Mutations of a helical minibinder against the twitching motility protein PilT

Target, bacterial PilT: MYILDTNIFINFYDRYYRFAYFPSFWENLIPILNSRVIIPKVVINETTHSTEFVAWINSHFSNKILNHTQYTSQYTTVLQHVLSCGFYKPEALNSEKGWANEKIADAWLIAIAMKENYTIVTEENRVINLNKINPSKAAKIPDVSDQLGIRCINMNQFFEEIQFKL

Starting binder, 81 residues: SLMKARKRVKRRLKKHLKRLKKRIKRNKKHRDKYKDQFRYARSLYRLIGWQGAADPSNLRFLLAFAEDAIAKGDKGAAEDN

Modelled complex:
């Protein structure tokens, strides 16, 4: 089972669905997403400015939407790790886009993946030279996933694993 | 007890959120800072509610963060005025 970050769904919608030059793409992809992917509610809520995108999610994936708040214990554990591991400044938690903002999906994805043993799919890049001497102001999904032993792959790896051909 | 502390901290956070709303309305110079503090305090309030008592270590962590947020917010507002 896979859990995709918000930007992956935006990419699917903006690049492939709206520019439907390859109509068989969606006919082949939607069944795979419905069988292999979980969508936390916070991911949908994070993309609040496109009513068309939210309608698209609900029309195709309504039975895959997961209430993330049931994972609050795992989420809080992720926050404790970010605070104590030495790689991050307090702004990684308490800023507007910080992970202690419960409307930001990133830490929820890790919390769910940690509990359910899911693989995270993201295009987010690891911080170059992540270290404890000059801590980062922002936590990144692949870095924290590595630190917590959670499998994290990119979009190309996802398509290879599900044997999807464009 | 931990449940008494949870109830007390939630009450203090609710009052703190009301103070932050007033500061946002009244202080144009520091409005963005107070908006960030409001979002952070609101998230802690929600997380404490959702966390409940099932995991005491996690609950204590959230309560400590909430008390720190209130204290730093009140100290900063006193300095701003």
């Amino acid at each position: 089972m896979y859990i995709l970050d918000t930007n992956i769904f935006i990419n699917f919608y903006d690049r492939y669905y709206r520019f439907a030059y390859f109509p068989s793409f969606w006919e082949n992809l939607i069944p795979i997403l419905n069988s292999r992917v979980i969508i936390p509610k916070v991911v949908i809520n994070e993309t609040t400015h496109s009513t068309e995108f939210v309608a698209w999610i609900n029309s195709h994936f309504s039975n895959k939407i997961l209430n993330h708040t049931q994972y609050t214990s795992q989420y809080t554990t992720v926050l404790q790790h970010v605070l104590s591991c030495g790689f991050y400044k307090p702004e990684a938690l308490n800023s507007e886009k910080g992970w202690a903002n419960e409307k930001i999906a990133d830490a929820w994805l890790i919390a769910i993946a940690m509990k359910e043993n899911y693989t995270i799919v993201t295009e987010e890049n690891r911080v170059i030279n992540l270290n404890k001497i000059n801590p980062s102001k922002a936590a990144k999904i692949p870095d924290v996933s590595d630190q917590l032993g959670i499998r994290c792959i990119n979009m190309n790896q996802f398509f290879e694993e599900i044997q999807f051909k464009l | 007890s931990l449940m008494k502390a949870r109830k007390r901290v939630k009450r203090r956070l609710k009052k703190h959120l009301k103070r932050l709303k007033k500061r946002i309305k009244r202080n144009k110079k520091h409005r963005d800072k107070y908006k960030d503090q409001f979002r952070y305090a609101r998230s802690l309030y929600r997380l404490i509610g959702w966390q409940g008592a099932a995991d005491p270590s996690n609950l204590r962590f959230l309560l400590a963060f909430a008390e720190d947020a209130i204290a730093k917010g009140d100290k900063g507002a006193a300095e701003d005025n």

The site on the target comprises a helical surface from Thr69 to Leu83, the helical residues Leu93, Asn94 and Trp108, and loop residues between Ser95 and Lys103, including the acidic Glu96 and Glu102. The binder meets it with helices 2 and 3 and the loop that joins them. All structures are computed, and every statement about binding rests on prediction rather than measurement. Each mutant is made from, and compared with, the parent sequence, meaning the best design up to that point.

Mutant 1. Changing serine 43 to lysine and leucine 47 to histidine is likely a large setback. In the parent's helix 2, Ser43 sits against target Asn101 and Glu102 and hydrogen-bonds to the Glu102 backbone, while Leu47 meets target Tyr75, Glu102 and Trp108. The mutant cannot be placed reliably on the target. Lysine may be too long and histidine too polar, but their effects cannot be separated.

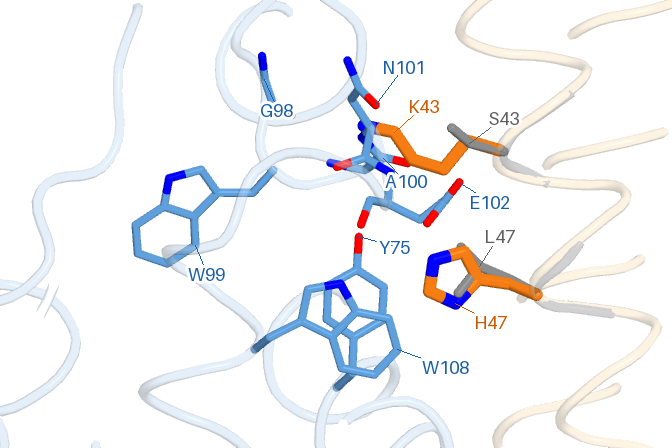
Serine 43 to lysine and leucine 47 to histidine, overlaid on the parent's pose near target Tyr75, Asn101, Glu102 and Trp108, with old side chains gray, new ones orange and target residues blue. The close-ups each come from a single predicted structure, whose polar contacts are dashed; the text counts only contacts that most of the models share.

Mutant 2. With tryptophan 50 changed to leucine, the binder is predicted to engage the target less strongly than the parent sequence does. Trp50, on helix 2, spans target Thr69, Thr72, Glu102 and Trp108. Leucine reaches only Thr69, and binder Gln51 loses its hydrogen bond to target Thr76. This surface probably needs the breadth of the indole ring.

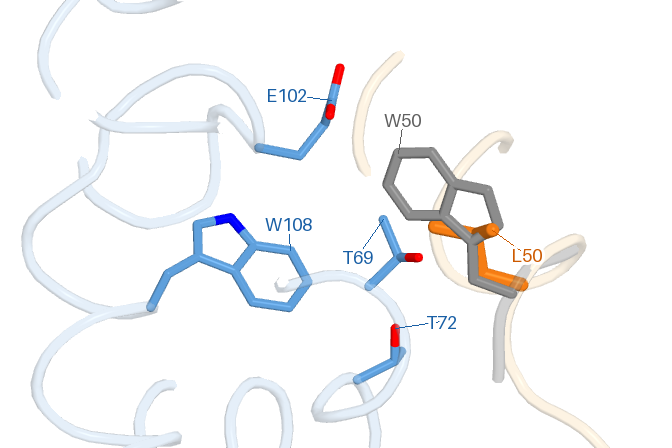
Tryptophan 50 to leucine, with target Thr69, Thr72, Glu102 and Trp108.

Mutant 3. The prediction for aspartate 36 to isoleucine is improved binding. Asp36, on helix 2, holds a negative charge near target Glu96, whereas isoleucine rests against Ser95 and Glu96. The gain plausibly comes from replacing a repelled group with an uncharged one that fits this loop. Ile36 joins the parent sequence.

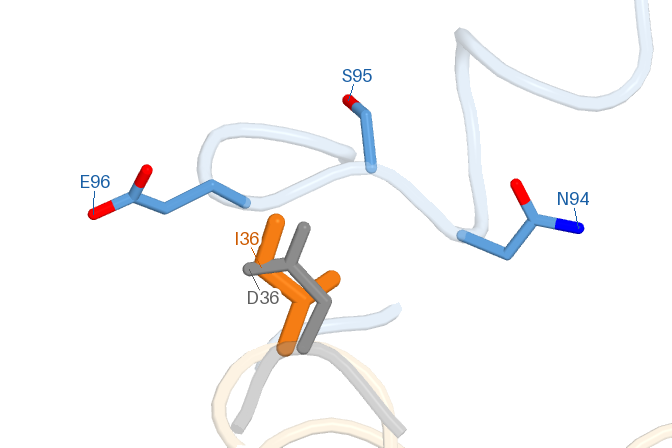
Aspartate 36 to isoleucine, with target Asn94, Ser95 and Glu96.

Mutant 4. Taken together, serine 43 to valine and phenylalanine 65 to valine give much weaker modelled binding. In the parent, Ser43 bonds to the target Glu102 backbone, and Phe65 on helix 3 covers target Leu83 and Leu93. No dependable arrangement emerges for the mutant. Valine lacks both the hydroxyl of serine and the reach of phenylalanine, and either loss could matter.

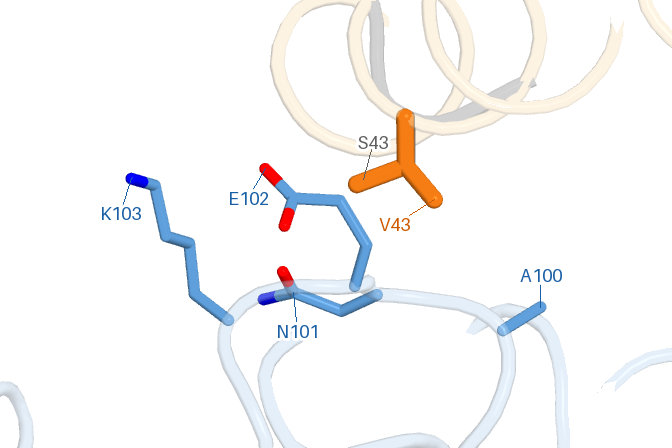
Serine 43 to valine, overlaid on the parent's pose beside target Ala100, Asn101, Glu102 and Lys103.

Mutant 5. Given tyrosine 40 to glutamine and leucine 47 to tyrosine, binding is expected to be greatly diminished. On the parent's helix 2, Tyr40 lies against target Asn94 and Ala100, and Leu47 against Tyr75 and Trp108. The mutant's position on the target is uncertain. Removing a ring at position 40, crowding one in at 47, or both may be responsible.

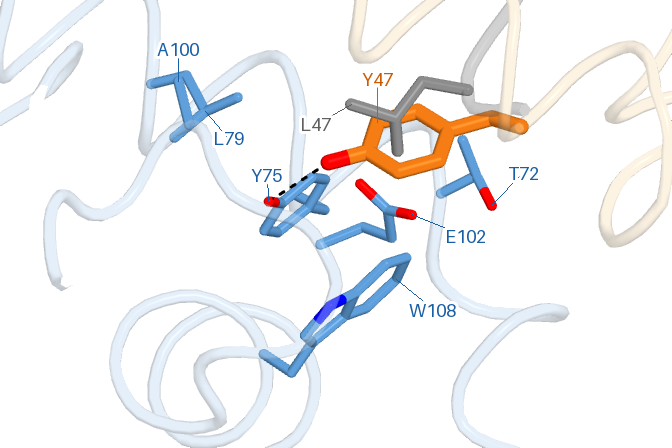
Leucine 47 to tyrosine, with target Tyr75, Ala100, Glu102 and Trp108.

Mutant 6. Asparagine 58 to alanine is likely a major setback. From helix 3, Asn58 contacts target Thr76 and hydrogen-bonds to Thr77, Gln80 and the Ser73 backbone. A methyl side chain cannot form these bonds, which may help anchor this particular parent, but the mutant complex is too uncertain to confirm that.

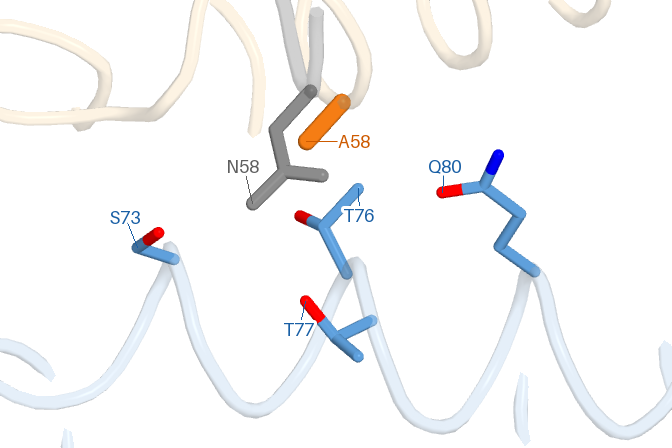
Asparagine 58 to alanine, with target Ser73, Thr76, Thr77 and Gln80.

Mutant 7. The isoleucine 36 to valine mutant is computed to engage the target far less strongly than the parent sequence. Valine, a carbon smaller, keeps the contact with target Glu96 but loses Ser95. Both side chains are uncharged, so the benefit of Ile36 appears to involve shape as well as removal of charge. The small contact change does not fully explain so large a drop.

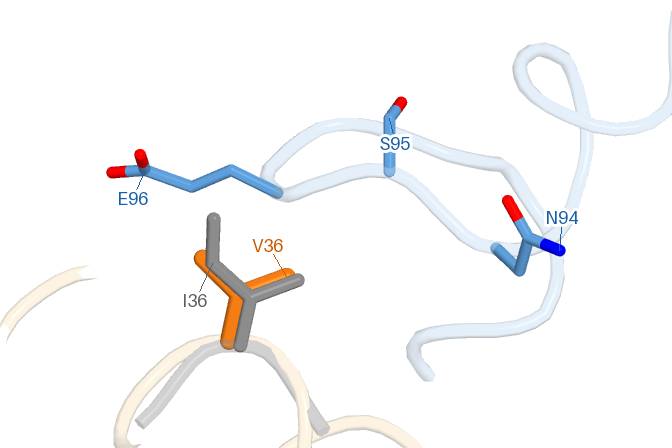
Isoleucine 36 to valine, with target Asn94, Ser95 and Glu96.

Mutant 8. For aspartate 32 to lysine with glycine 52 to serine, the predicted result is improved binding. Neither original residue touches the target consistently. Lys32, on helix 2, now grazes target Glu96, and Ser52, in the binder's loop, brushes target Ser73. A positive charge near Glu96 or a less flexible loop could help, though neither mutation can be credited alone. Both are carried forward.

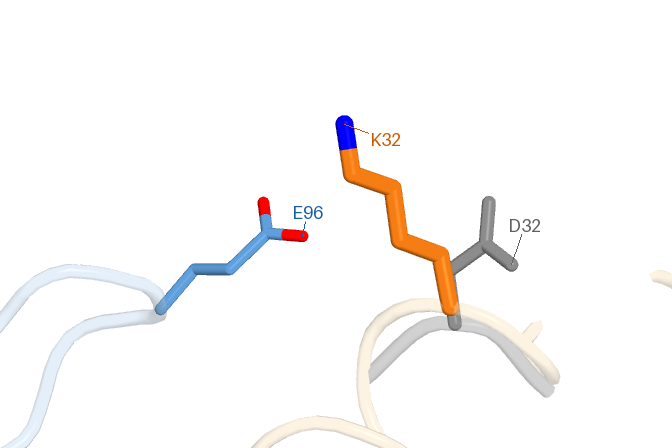
Aspartate 32 to lysine, with target Glu96.

Mutant 9. All told, the mutant combining arginine 46 to tyrosine and glutamine 51 to serine is predicted to bind more weakly. On helix 2, Tyr46 still lies against target Glu102 but cannot form the arginine's salt bridge. In the loop, Ser51 only skims target Thr72, whereas Gln51 hydrogen-bonds to Ser73 and Thr76. Binder Leu47 also loses contact with Glu102. The missing polar interactions at either position are a plausible cause.

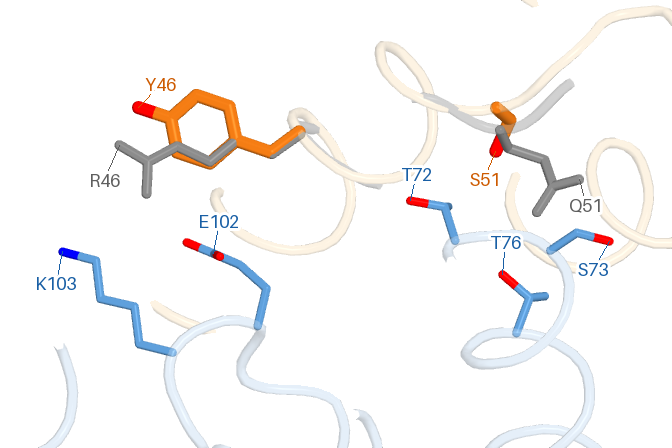
Arginine 46 to tyrosine and glutamine 51 to serine, with target Thr72, Ser73, Thr76, Glu102 and Lys103.

Mutant 10. Given asparagine 58 to alanine in the current parent sequence, expected binding is essentially unaltered. Alanine keeps the contact with target Thr76 and gives up the hydrogen bonds to Ser73, Thr77 and Gln80. The contrast with mutant 6 suggests that these bonds matter less once the binder has Lys32 and Ser52, although the contacts do not show why. Asn58 is retained.

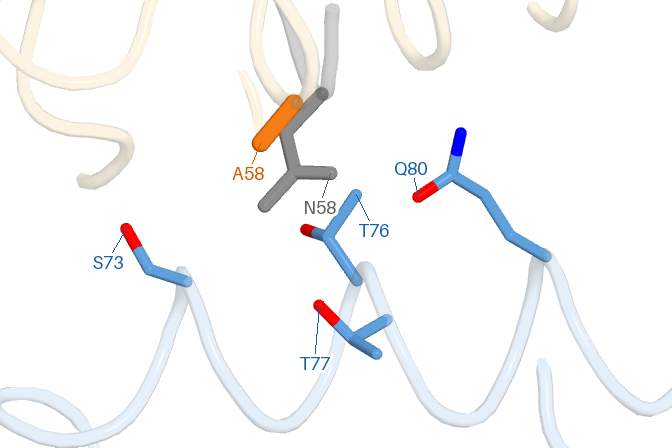
Asparagine 58 to alanine, beside target Ser73, Thr76, Thr77 and Gln80.

Mutant 11. Lysine 32 to arginine is likely neutral. Arginine forms a salt bridge with target Glu96, which lysine only grazes, yet this brings no evident gain. If position 32 contributes, a nearby positive charge may be sufficient. The parent sequence keeps Lys32.

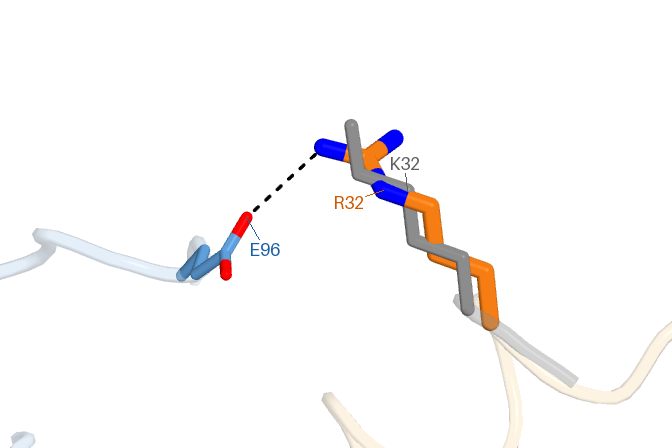
Lysine 32 to arginine, with target Glu96.

Mutant 12. The phenylalanine 65 to methionine mutant is predicted to engage the target more strongly than the parent sequence. The phenyl ring rests on target Leu83 and Leu93, while methionine makes only glancing contact with Leu93 and Ala100. The contacts do not explain the gain, though a flexible nonpolar side chain might let helix 3 settle more easily. Met65 is carried forward.

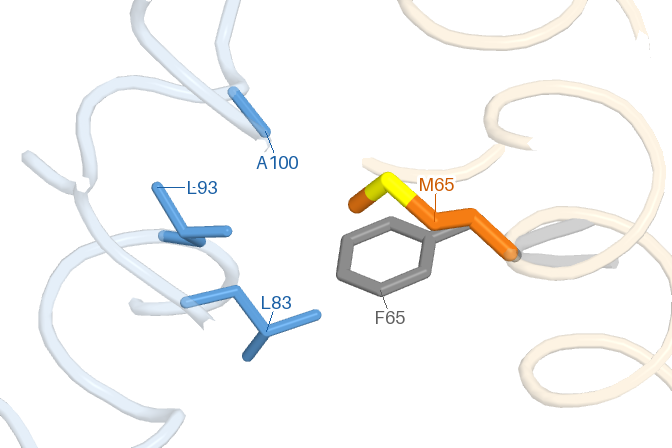
Phenylalanine 65 to methionine, with target Leu83, Leu93 and Ala100.

Mutant 13. The computed outcome of tryptophan 50 to histidine is much poorer binding. The smaller ring keeps target Thr72 but loses Thr69, Glu102 and Trp108. Elsewhere, binder Arg39 loses its salt bridge to Glu96, Ser43 its contact with Asn101, and Leu47 its contact with Trp108. New hydrogen bonds, from binder Ser43 to the target Ala100 backbone and from binder Asp55 to target Ser73, evidently do not compensate. As with leucine, the side chain seems too small to span the site.

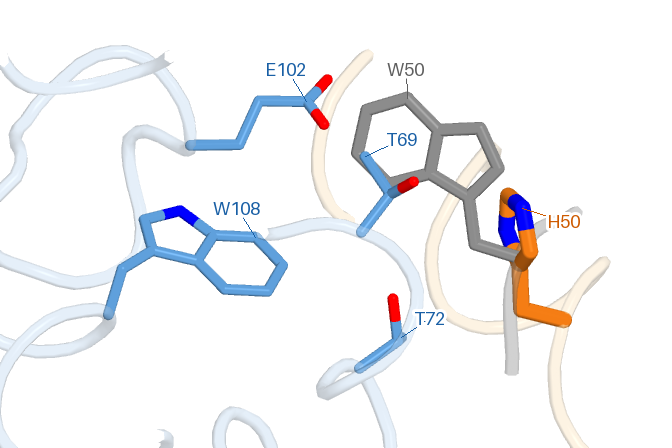
Tryptophan 50 to histidine, with target Thr69, Thr72, Glu102 and Trp108.

Mutant 14. Overall, serine 43 to threonine with asparagine 58 to threonine yields far weaker predicted binding. Thr43 keeps the serine's interactions and adds target Ala100, while Thr58 touches target Thr76 without the asparagine's hydrogen bonds. The salt bridge to target Glu96 passes from binder Arg39 to Lys32, binder Arg46 is no longer near target Lys103, and Leu47 parts from Trp108. Since alanine at 58 is tolerated in mutant 10, the added methyl at 43 may be shifting helix 2, but neither threonine is tested alone.

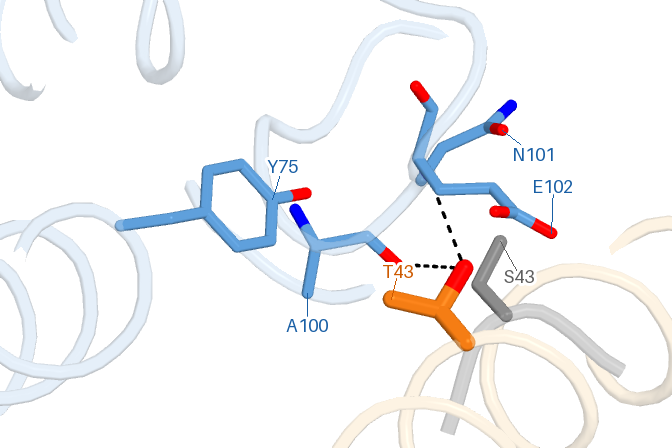
Serine 43 to threonine, with target Tyr75, Ala100, Asn101 and Glu102.

Mutant 15. Given leucine 47 to tyrosine alone, binding is expected to be sharply diminished. Leucine sits against the rings of target Tyr75 and Trp108. Tyrosine leaves Trp108 and instead lies against Tyr75, Ala100 and Glu102, hydrogen-bonding to Tyr75 and to the backbone of the others. Binder Arg42 gains a salt bridge to Glu102 and Arg46 is no longer near Lys103, but Trp50 loses its contact with Glu102. The added polar interactions apparently cannot replace a compact hydrophobic fit.

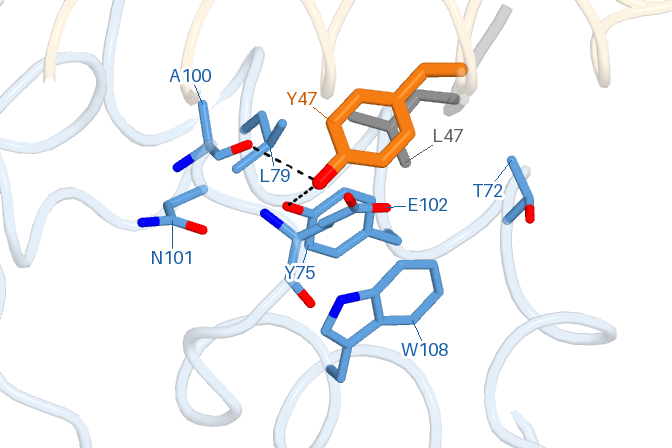
Leucine 47 to tyrosine, beside target Tyr75, Ala100, Glu102 and Trp108.

The best design overall is mutant 12: SLMKARKRVKRRLKKHLKRLKKRIKRNKKHRKKYKIQFRYARSLYRLIGWQSAADPSNLRFLLAMAEDAIAKGDKGAAEDN

It carries aspartate 32 to lysine, aspartate 36 to isoleucine, glycine 52 to serine and phenylalanine 65 to methionine. Its interface is modelled with confidence, and its predicted binding is far better than that of the starting binder.

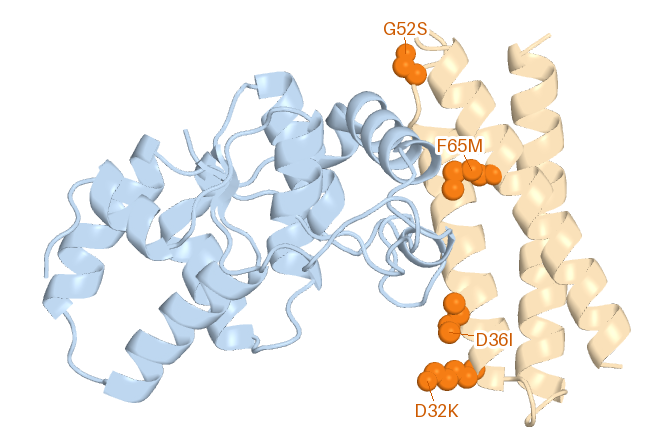
The final complex, with the target pale blue, the binder pale orange and the side chains that differ from the start as orange spheres.

Against this target, the predictions favor a hydrophobic center on binder helix 2: a broad tryptophan at 50 across target Thr69, Thr72, Glu102 and Trp108, and a leucine at 47 against Tyr75 and Trp108. Along the target loop, they favor isoleucine at 36 and, on evidence from paired mutations only, a small serine at 43, an aromatic ring at 40 and positive charges at 32 and 46, facing Glu96 and Glu102 respectively. Binder Arg39, never varied, also pairs with Glu96.

On the target's helical surface, the favored design places hydrogen-bonding amides at 51 and 58, although the need for Asn58 depends on the surrounding sequence. Binder Phe61 and Leu62, also unvaried, supply nonpolar contact, and methionine is preferred to phenylalanine at 65. The predictions argue against smaller residues at 50, tyrosine at 47, aspartate or valine at 36 and, less certainly, side chains bulkier than serine at 43.